# Substitutions in a minibinder against a DUF190 protein

The target was a DUF190 domain-containing protein from Pseudomonadota: MNGYQLTFFTQQDRKHHSLPLAEWLLQEARRLGIHGATLLTAAEGYGHSGRIHSAHFFELADQPVEVTMALSEGEANAIFQRLRDENINVFYVKTPIEYGMSHDR

The starting design was an 82-residue minibinder: GDVQRITLESKITVFDEQGKVVRERVLPPITKRMTFEELLVEYRKVRKEGREVADEVLPERNDGKKYKVEVQQTIFDDPEDN

In silico complex, binder last:
């Protein structure tokens, strides 16, 4: 299929309607019937006494979160309309792609 | 919310300062019929486990060096919908 890879870049502590924005994006993707999404979250910490001990890893505000999905043009338009309706301003990258199931080749 | 058959795949990776993978844990996929609210419960459990993996990965490394922990979670509908 022809469509888009769409990646949103946000932070763990950024919220919309009491949800982290990344989780709100997942909710909207599911509501629109988008097949799947991938989240990537990273944190840094220090080795200490044989453990990575850190409030810094998982309780730091503003750690980056990326949400990536493959979708049709219509699905992309629907997500951007939802973002407009909710007055959400979020950095994104949208790239034309071919996507599908390998069995369908 | 609607109930759908969903798969959650999760991977936790720990990198050293040079970007070398020093630990990787691929969790068993969770596939079941669940609402979005139930999915969030499962998704959030993995983030807690990521901290536990990071805390346990290198017990002998008392070196003060930086490590990066990355949690990748993929959520998709199962082809045998509802």
């Amino acid at each position: 299929m022809n469509g888009y890879q769409l990646t949103f870049f946000t932070q763990q502590d950024r919220k919309h309607h009491s949800l982290p924005l990344a989780e709100w994006l997942l909710q909207e993707a599911r509501r629109l019937g988008i097949h799947g999404a991938t989240l990537l979250t990273a944190a840094e910490g220090y080795g200490h006494s044989g453990r990575i001990h850190s409030a810094h890893f998982f309780e730091l505000a503003d750690q980056p979160v990326e949400v990536t999905m493959a979708l049709s043009e219509g699905e992309a338009n629907a997500i951007f309309q939802r973002l407009r309706d909710e007055n959400i301003n979020v950095f994104y990258v949208k790239t034309p792609i071919e996507y599908g199931m390998s069995h369908d080749r | 919310g609607d109930v759908q058959r969903i798969t959650l795949e999760s991977k936790i990776t720990v990198f050293d300062e040079q970007g070398k993978v020093v630990r990787e844990r691929v969790l068993p996929p969770i596939t079941k019929r669940m609402t979005f609210e139930e999915l969030l419960v499962e998704y959030r459990k993995v983030r807690k486990e990521g901290r536990e993996v990071a805390d346990e990965v290198l017990p002998e490394r008392n070196d003060g060096k930086k490590y990066k922990v990355e949690v990748q979670q993929t959520i998709f509908d199962d082809p045998e919908d509802n």

The site centred on a target strand running from Gly36 to Tyr46, which paired with the binder's fourth strand through backbone hydrogen bonds. Beside it, a target helix presented Glu23, Leu26, Gln27 and Arg30 to the binder's helix. Target loops containing His35, Gly47 to Ser49, Phe57 and Phe58 bordered the site.

All structures and effects on binding described here were computed, not measured. Each design was made from, and compared with, the best one so far, called the working design.

## D77F

D77F was predicted to stabilize the complex greatly. In the binder's fourth strand, Asp77 had offered only a backbone hydrogen bond to target His35. Phe77 kept that bond and also rested against target Leu26, Arg30, His35 and Gly36. An aromatic ring probably suited this patch because it could cover both the leucine and the hydrocarbon part of the arginine, whereas a carboxylate is costly to bury. This became the working design.

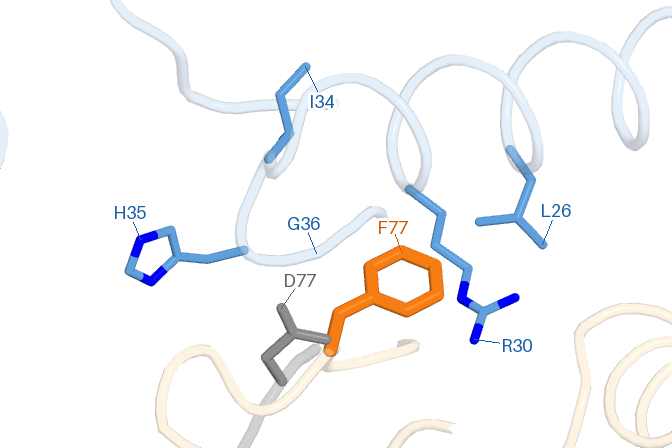
D77F, with the old side chain in gray, the new one in orange, and target Leu26, Arg30, Ile34, His35 and Gly36 in blue. The close-ups each come from a single predicted structure, whose polar contacts are dashed; the text follows the consensus of the predictions, so the two can differ.

## V71Q

Predicted stability was about the same with V71Q. In the middle of the pairing strand, glutamine preserved the backbone hydrogen bond to target Thr41 but gave up valine's contact with target Phe58. Binder Tyr67 meanwhile reached target Phe57, which may have compensated. Val71 stayed in the working design.

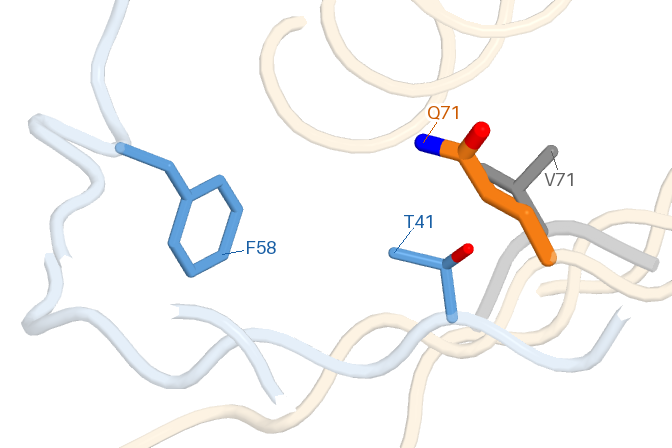
V71Q beside target Thr41 and Phe58.

## D2F/F77S

Together, D2F/F77S were predicted to destabilize the complex severely, and neither was kept. Binder Ser77 retained the backbone bond to target His35 but none of the ring's packing. In the binder's opening loop, Asp2 had made a backbone hydrogen bond to target Arg30, which Phe2 only grazed. Given the effect of D77F, losing the ring was the likelier cause, although the substitutions were not separated.

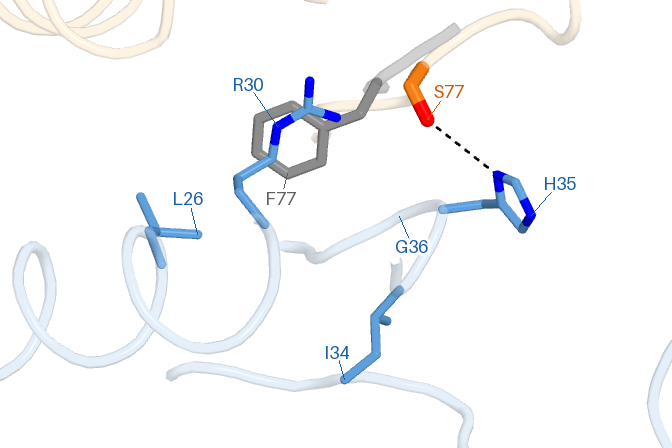
F77S with target Leu26, Arg30, His35 and Gly36.

## D55L

D55L made no appreciable difference to predicted stability. On the binder's helix, Asp55 had hardly reached target His53, while leucine settled against target Ser54. Elsewhere, binder Asn62 gained a hydrogen bond to the backbone of target Ser49, and binder Arg47 lost contact with target Gln12. These exchanges seemed to offer no net benefit, and Asp55 remained.

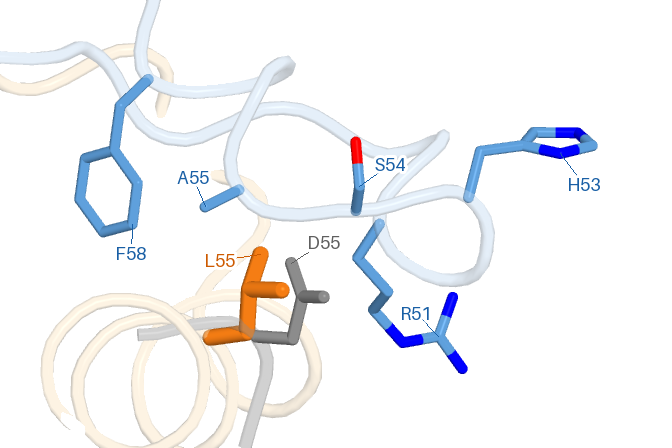
D55L near target Arg51, His53, Ser54, Ala55 and Phe58.

## L40S

The complex was predicted to be destabilized by L40S. Leu40, on the binder's helix, had lain against target Glu23. Serine hydrogen-bonded to that glutamate, as did binder Tyr43, but binder Phe36 lost its packing with target Arg30, and binder Phe77 with target Leu26. Hydrogen bonds near the surface compete with water and probably could not repay the lost packing. Leu40 was retained.

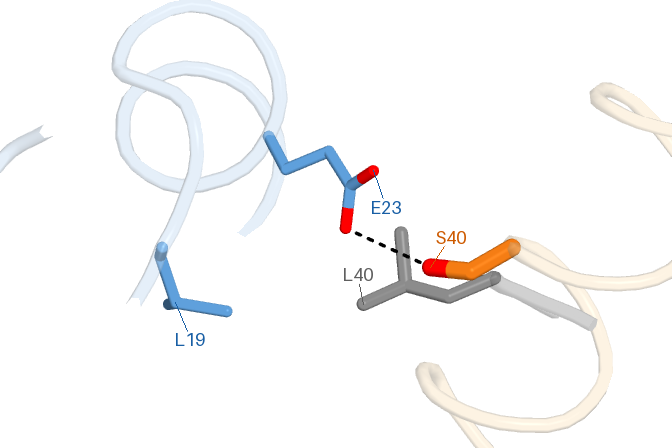
L40S alongside target Leu19 and Glu23.

## V69T

V69T was predicted to be roughly neutral and was not adopted. Threonine has valine's branched shape, with a hydroxyl replacing a methyl group. At this binder strand position it kept the backbone bond to target Ala43 and the contact with target Phe58, though not that with Phe57. The similar shape may explain the tolerance.

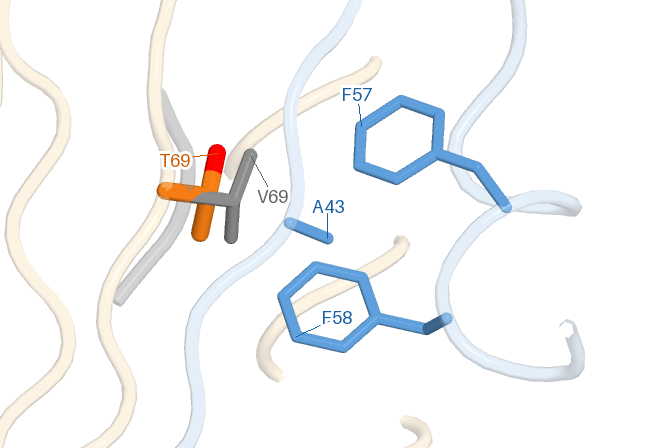
V69T with target Ala43, Phe57 and Phe58.

## N62S/V69L

The pair N62S/V69L was predicted to stabilize the complex. In the binder's loop, Ser62 lay against target His48 and Ser49, as asparagine had. On the strand, binder Leu69 kept the backbone bond to target Ala43 and touched target Phe57, but no longer Phe58. The longer leucine may have fitted better, though the contacts alone did not explain the gain. Both substitutions joined D77F in the working design.

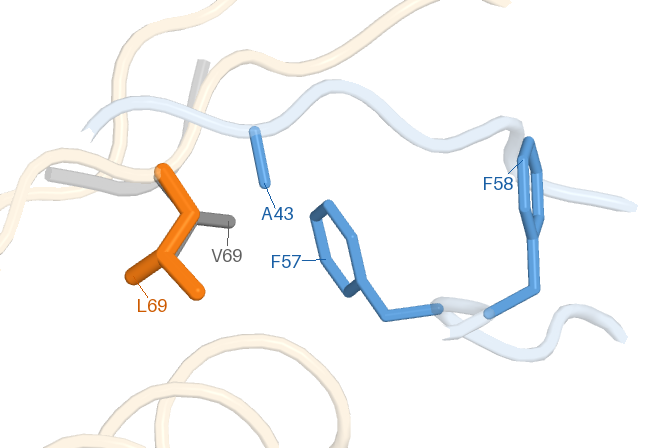
V69L beside target Ala43, Phe57 and Phe58.

## F36I/F77A

A large destabilization was predicted for F36I/F77A. Binder Phe36, on the helix, had covered target Leu26, Gln27 and Arg30, sharing that surface with binder Phe77. With both rings removed, the binder could not be placed reliably on the target, so no new contacts could be described. The rings probably anchored this end of the interface, but their separate shares were unresolved. Both phenylalanines stayed.

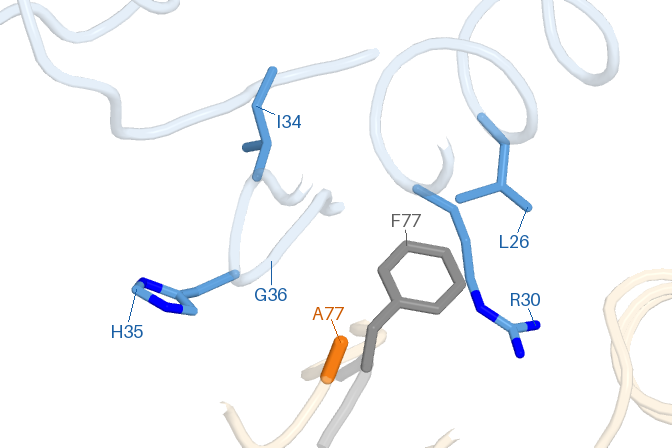
F77A near target Leu26, Arg30, His35 and Gly36.

## L40F/R51Y

L40F/R51Y, both on the binder's helix, were predicted to destabilize the complex. Phe40 met target Glu23 as leucine had. Binder Arg51 had only brushed target Phe57, whereas tyrosine lay against target Ala43, Ser54, Phe57 and Phe58. However, binder Phe77 lost contact with target Leu26, which may have outweighed the added packing. Neither substitution could be blamed alone, and neither was kept.

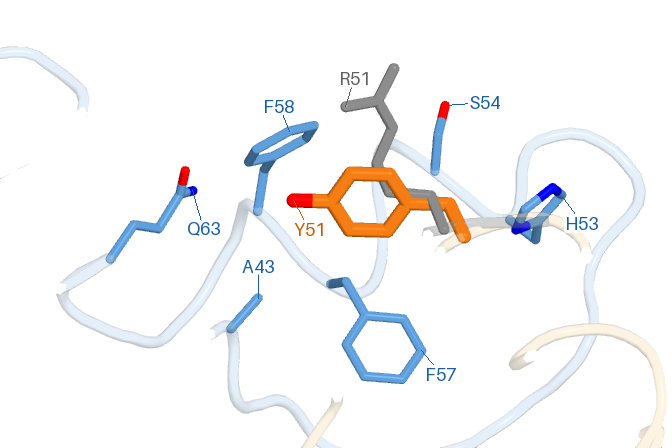
R51Y among target Ala43, His53, Ser54, Phe57 and Phe58.

## A54F

With A54F, the modelled complex was about as stable as before. Ala54 of the binder's helix had touched target Phe57; the larger ring lay along target Ala43, Glu44 and Gly45 instead. Binder Leu58 also reached target Gly45, and binder Arg61 formed a backbone bond with target His48. The broader contact brought no clear advantage, so Ala54 remained.

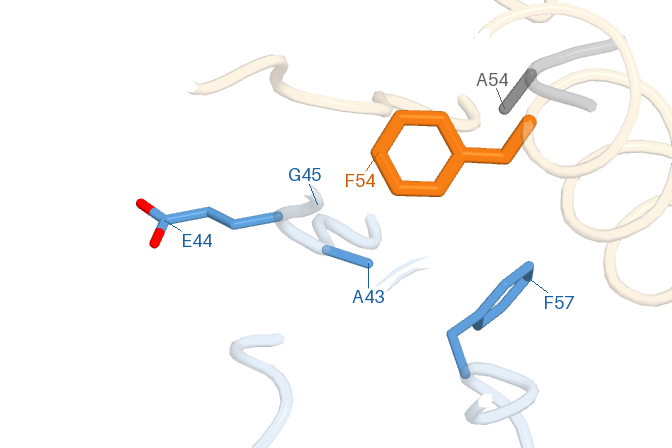
A54F with target Ala43, Glu44, Gly45 and Phe57.

## Q4S/R51P

Combining Q4S/R51P was predicted to destabilize the complex. On the binder's first strand, Ser4 preserved glutamine's hydrogen bond to target Arg30. Binder Pro51, like the arginine before it, scarcely met the target. Its neighbours lost more: binder Arg47 no longer bonded to target Gln12, and binder Ala54 left target Phe57. Proline lacks a backbone amide hydrogen and may have distorted the helix, though it was not tested alone. The pair was dropped.

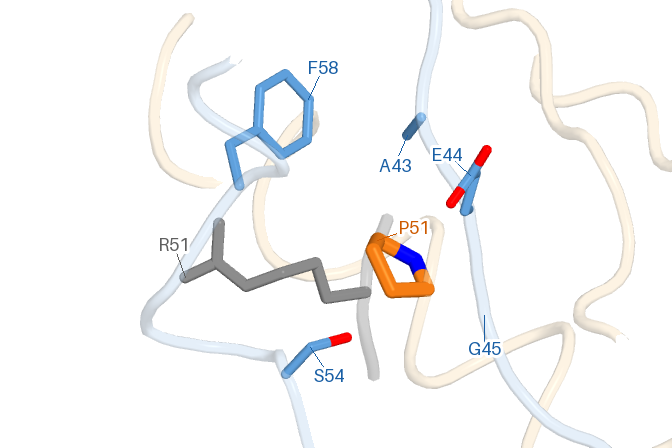
R51P near target Ala43, Glu44, Gly45, Ser54 and Phe58.

## L39A

The prediction for L39A was a destabilized complex. Leu39 on the binder's helix had only skimmed target Leu26, and alanine made no lasting contact. Binder Phe77 also lost its hold on target Leu26, suggesting that Leu39 supported the packing around it despite touching little of the target itself. The leucine was kept.

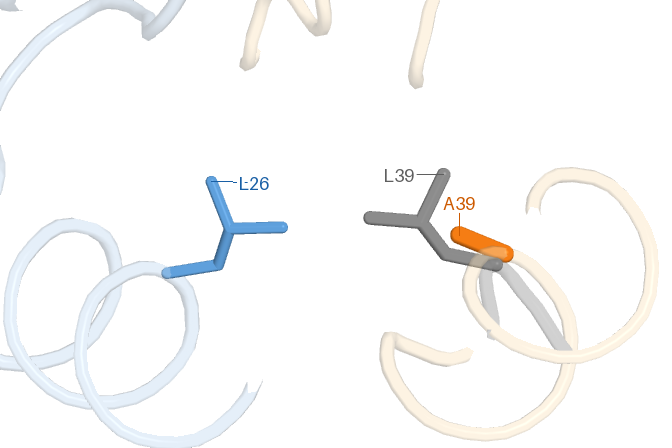
L39A beside target Leu26.

## S62N

The reversion S62N left predicted stability essentially unchanged. Either residue in this binder loop rested against target His48 and Ser49, although binder Pro79 lost contact with target His35. Because this design still carried Leu69, it suggested that V69L had supplied most of the gain from N62S/V69L. The working design kept Ser62.

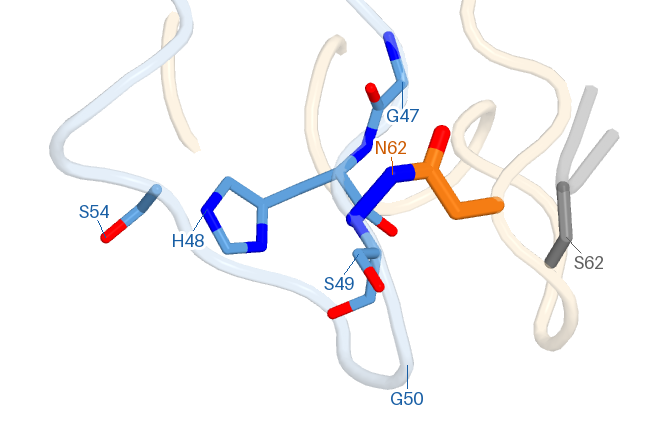
S62N with target Gly47, His48, Ser49 and Gly50.

## V71I

V71I was predicted neither to stabilize nor to destabilize the complex noticeably. Isoleucine maintained the strand's backbone bond to target Thr41, and its extra carbon found no new target contact. Nearby, binder Ala54 gained contact with target Phe58 while binder Leu69 parted from target Phe57. The substitution was not carried forward.

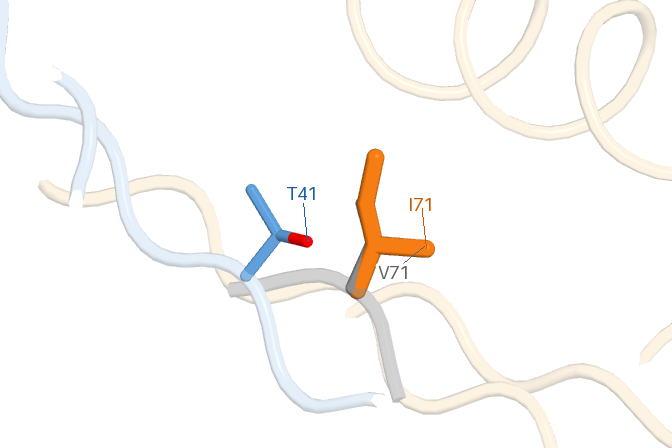
V71I next to target Thr41.

## A54S

A54S was predicted to destabilize the complex and was set aside. On the binder's helix, alanine's packing with target Phe57 gave way to glancing contacts with target Ile52 and Ser54. Binder Leu58 made new contacts with target Gly50 and Arg51, suggesting a shifted target loop. Since the much larger phenylalanine had been tolerated here, serine's polarity was a likelier problem than its size.

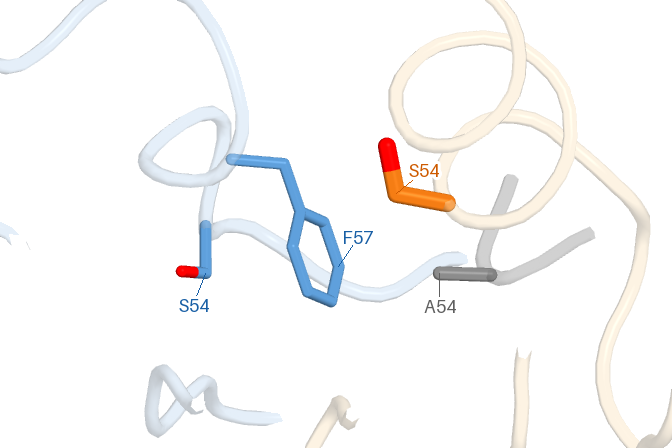
The binder's A54S near target Ser54 and Phe57.

## V71F

The complex was predicted to be stabilized by V71F. Binder Phe71 kept valine's backbone bond to target Thr41 and added packing against that residue. Binder Ser62 also gained a hydrogen bond to the backbone of target His48, while binder Gln72 lost contact with target Thr38. The broad ring probably covered surface that valine, isoleucine and glutamine had not. V71F entered the working design.

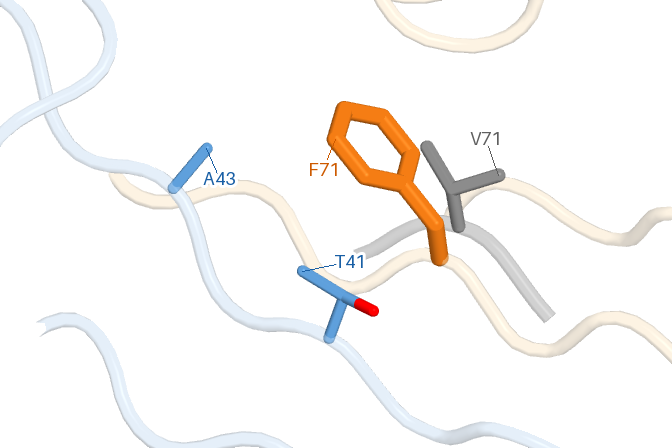
V71F alongside target Thr41 and Ala43.

## L69V

Restoring valine with L69V was predicted to destabilize the complex. The strand's backbone bond to target Ala43 survived, and valine even added contact with target Phe57, but binder Ser62 lost its bond to target His48. Leucine may have helped seat the strand and adjoining loop, a preference its direct contacts did not explain. Leu69 stayed.

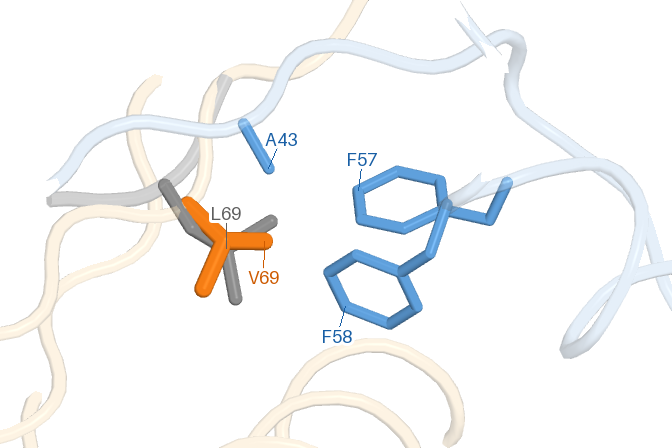
L69V with target Ala43, Phe57 and Phe58.

## S62N/L69V

S62N/L69V was predicted to destabilize the complex greatly. Binder Ser62 had touched target Gly47 and hydrogen-bonded to the backbone of target His48; asparagine merely leaned on His48. Binder Val69 kept the backbone bond to target Ala43 and met target Phe58. The penalty exceeded that of L69V alone, suggesting that serine mattered in this setting even though S62N had been neutral earlier. Neither reversion was kept.

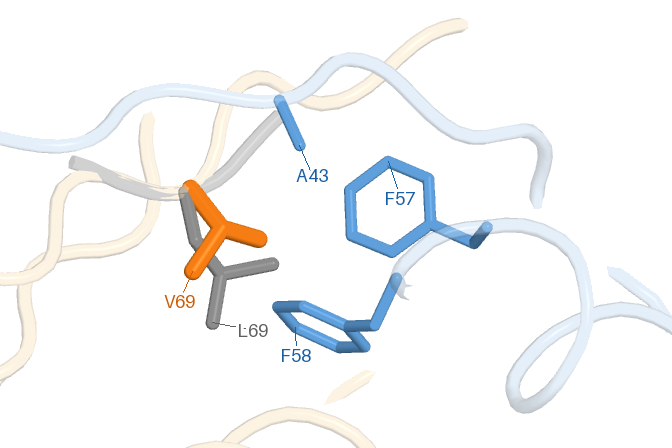
L69V, from S62N/L69V, beside target Ala43, Phe57 and Phe58.

## F36Y/R51S

Strong destabilization was predicted for F36Y/R51S. On the binder's helix, Tyr36 retained the ring's packing and added hydrogen bonds to the backbone of target Glu23 and Gln27. Binder Arg51 had touched target Phe57; serine contacted target Ala55 to Phe57 and bonded to the backbone of Phe57 and Phe58. Binder Arg47 gained bonds to target Thr41 and Phe58, but binder Phe71 lost its packing with Thr41. That loss, or the cost of burying hydroxyls, may have outweighed the new bonds. Neither substitution was tested alone, and neither was adopted.

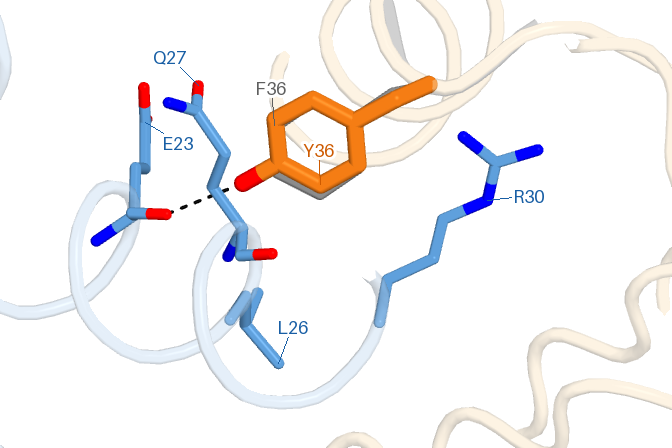
F36Y with target Glu23, Leu26, Gln27 and Arg30.

## The final design and what this target wants

The best design carried N62S/V69L/V71F/D77F and was predicted to form a far more stable complex than the starting design: GDVQRITLESKITVFDEQGKVVRERVLPPITKRMTFEELLVEYRKVRKEGREVADEVLPERSDGKKYKLEFQQTIFFDPEDN

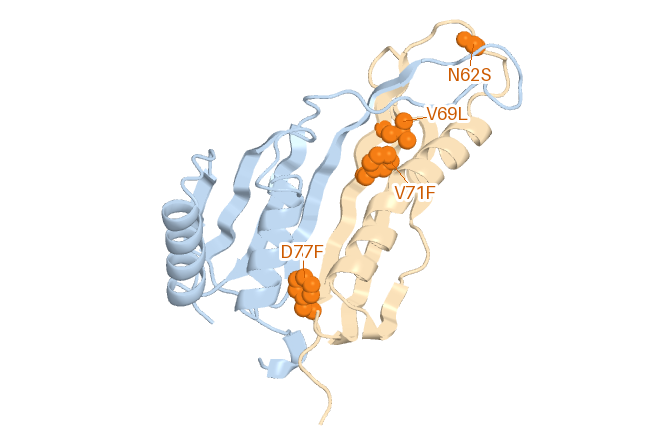
The final complex, with the target in pale blue, the binder in pale orange and side chains that differ from the start as orange spheres.

The predictions favored a binder that paired a strand with the target's backbone between His35 and Gly47 and added well-placed nonpolar side chains. The clearest preference was for phenylalanine at binder position 77, against target Leu26 and Arg30. Binder Phe36 shared that patch, though it was never varied alone, and leucines at binder positions 39 and 40 appeared to support the packing there.

Further along the interface, the predictions favored an aromatic ring at binder position 71, over target Thr41, and leucine rather than valine at binder position 69. On the binder's helix, position 54 did best with a nonpolar residue, and alanine sufficed. Binder Ser62, beside target His48, helped in a way that depended on the other substitutions. The final model also held salt bridges from binder Arg44 and Lys68 to target Glu23 and Glu44, respectively, but their importance went untested.

The predictions disfavored small or charged replacements for binder Phe77, alanine at binder position 39, and serine at 40 or 54. Every design that replaced binder Arg51, including one with proline in the helix, also fared worse, always alongside a second substitution. Overall, they favored preserving the existing nonpolar packing over adding contacts or hydrogen bonds at its expense.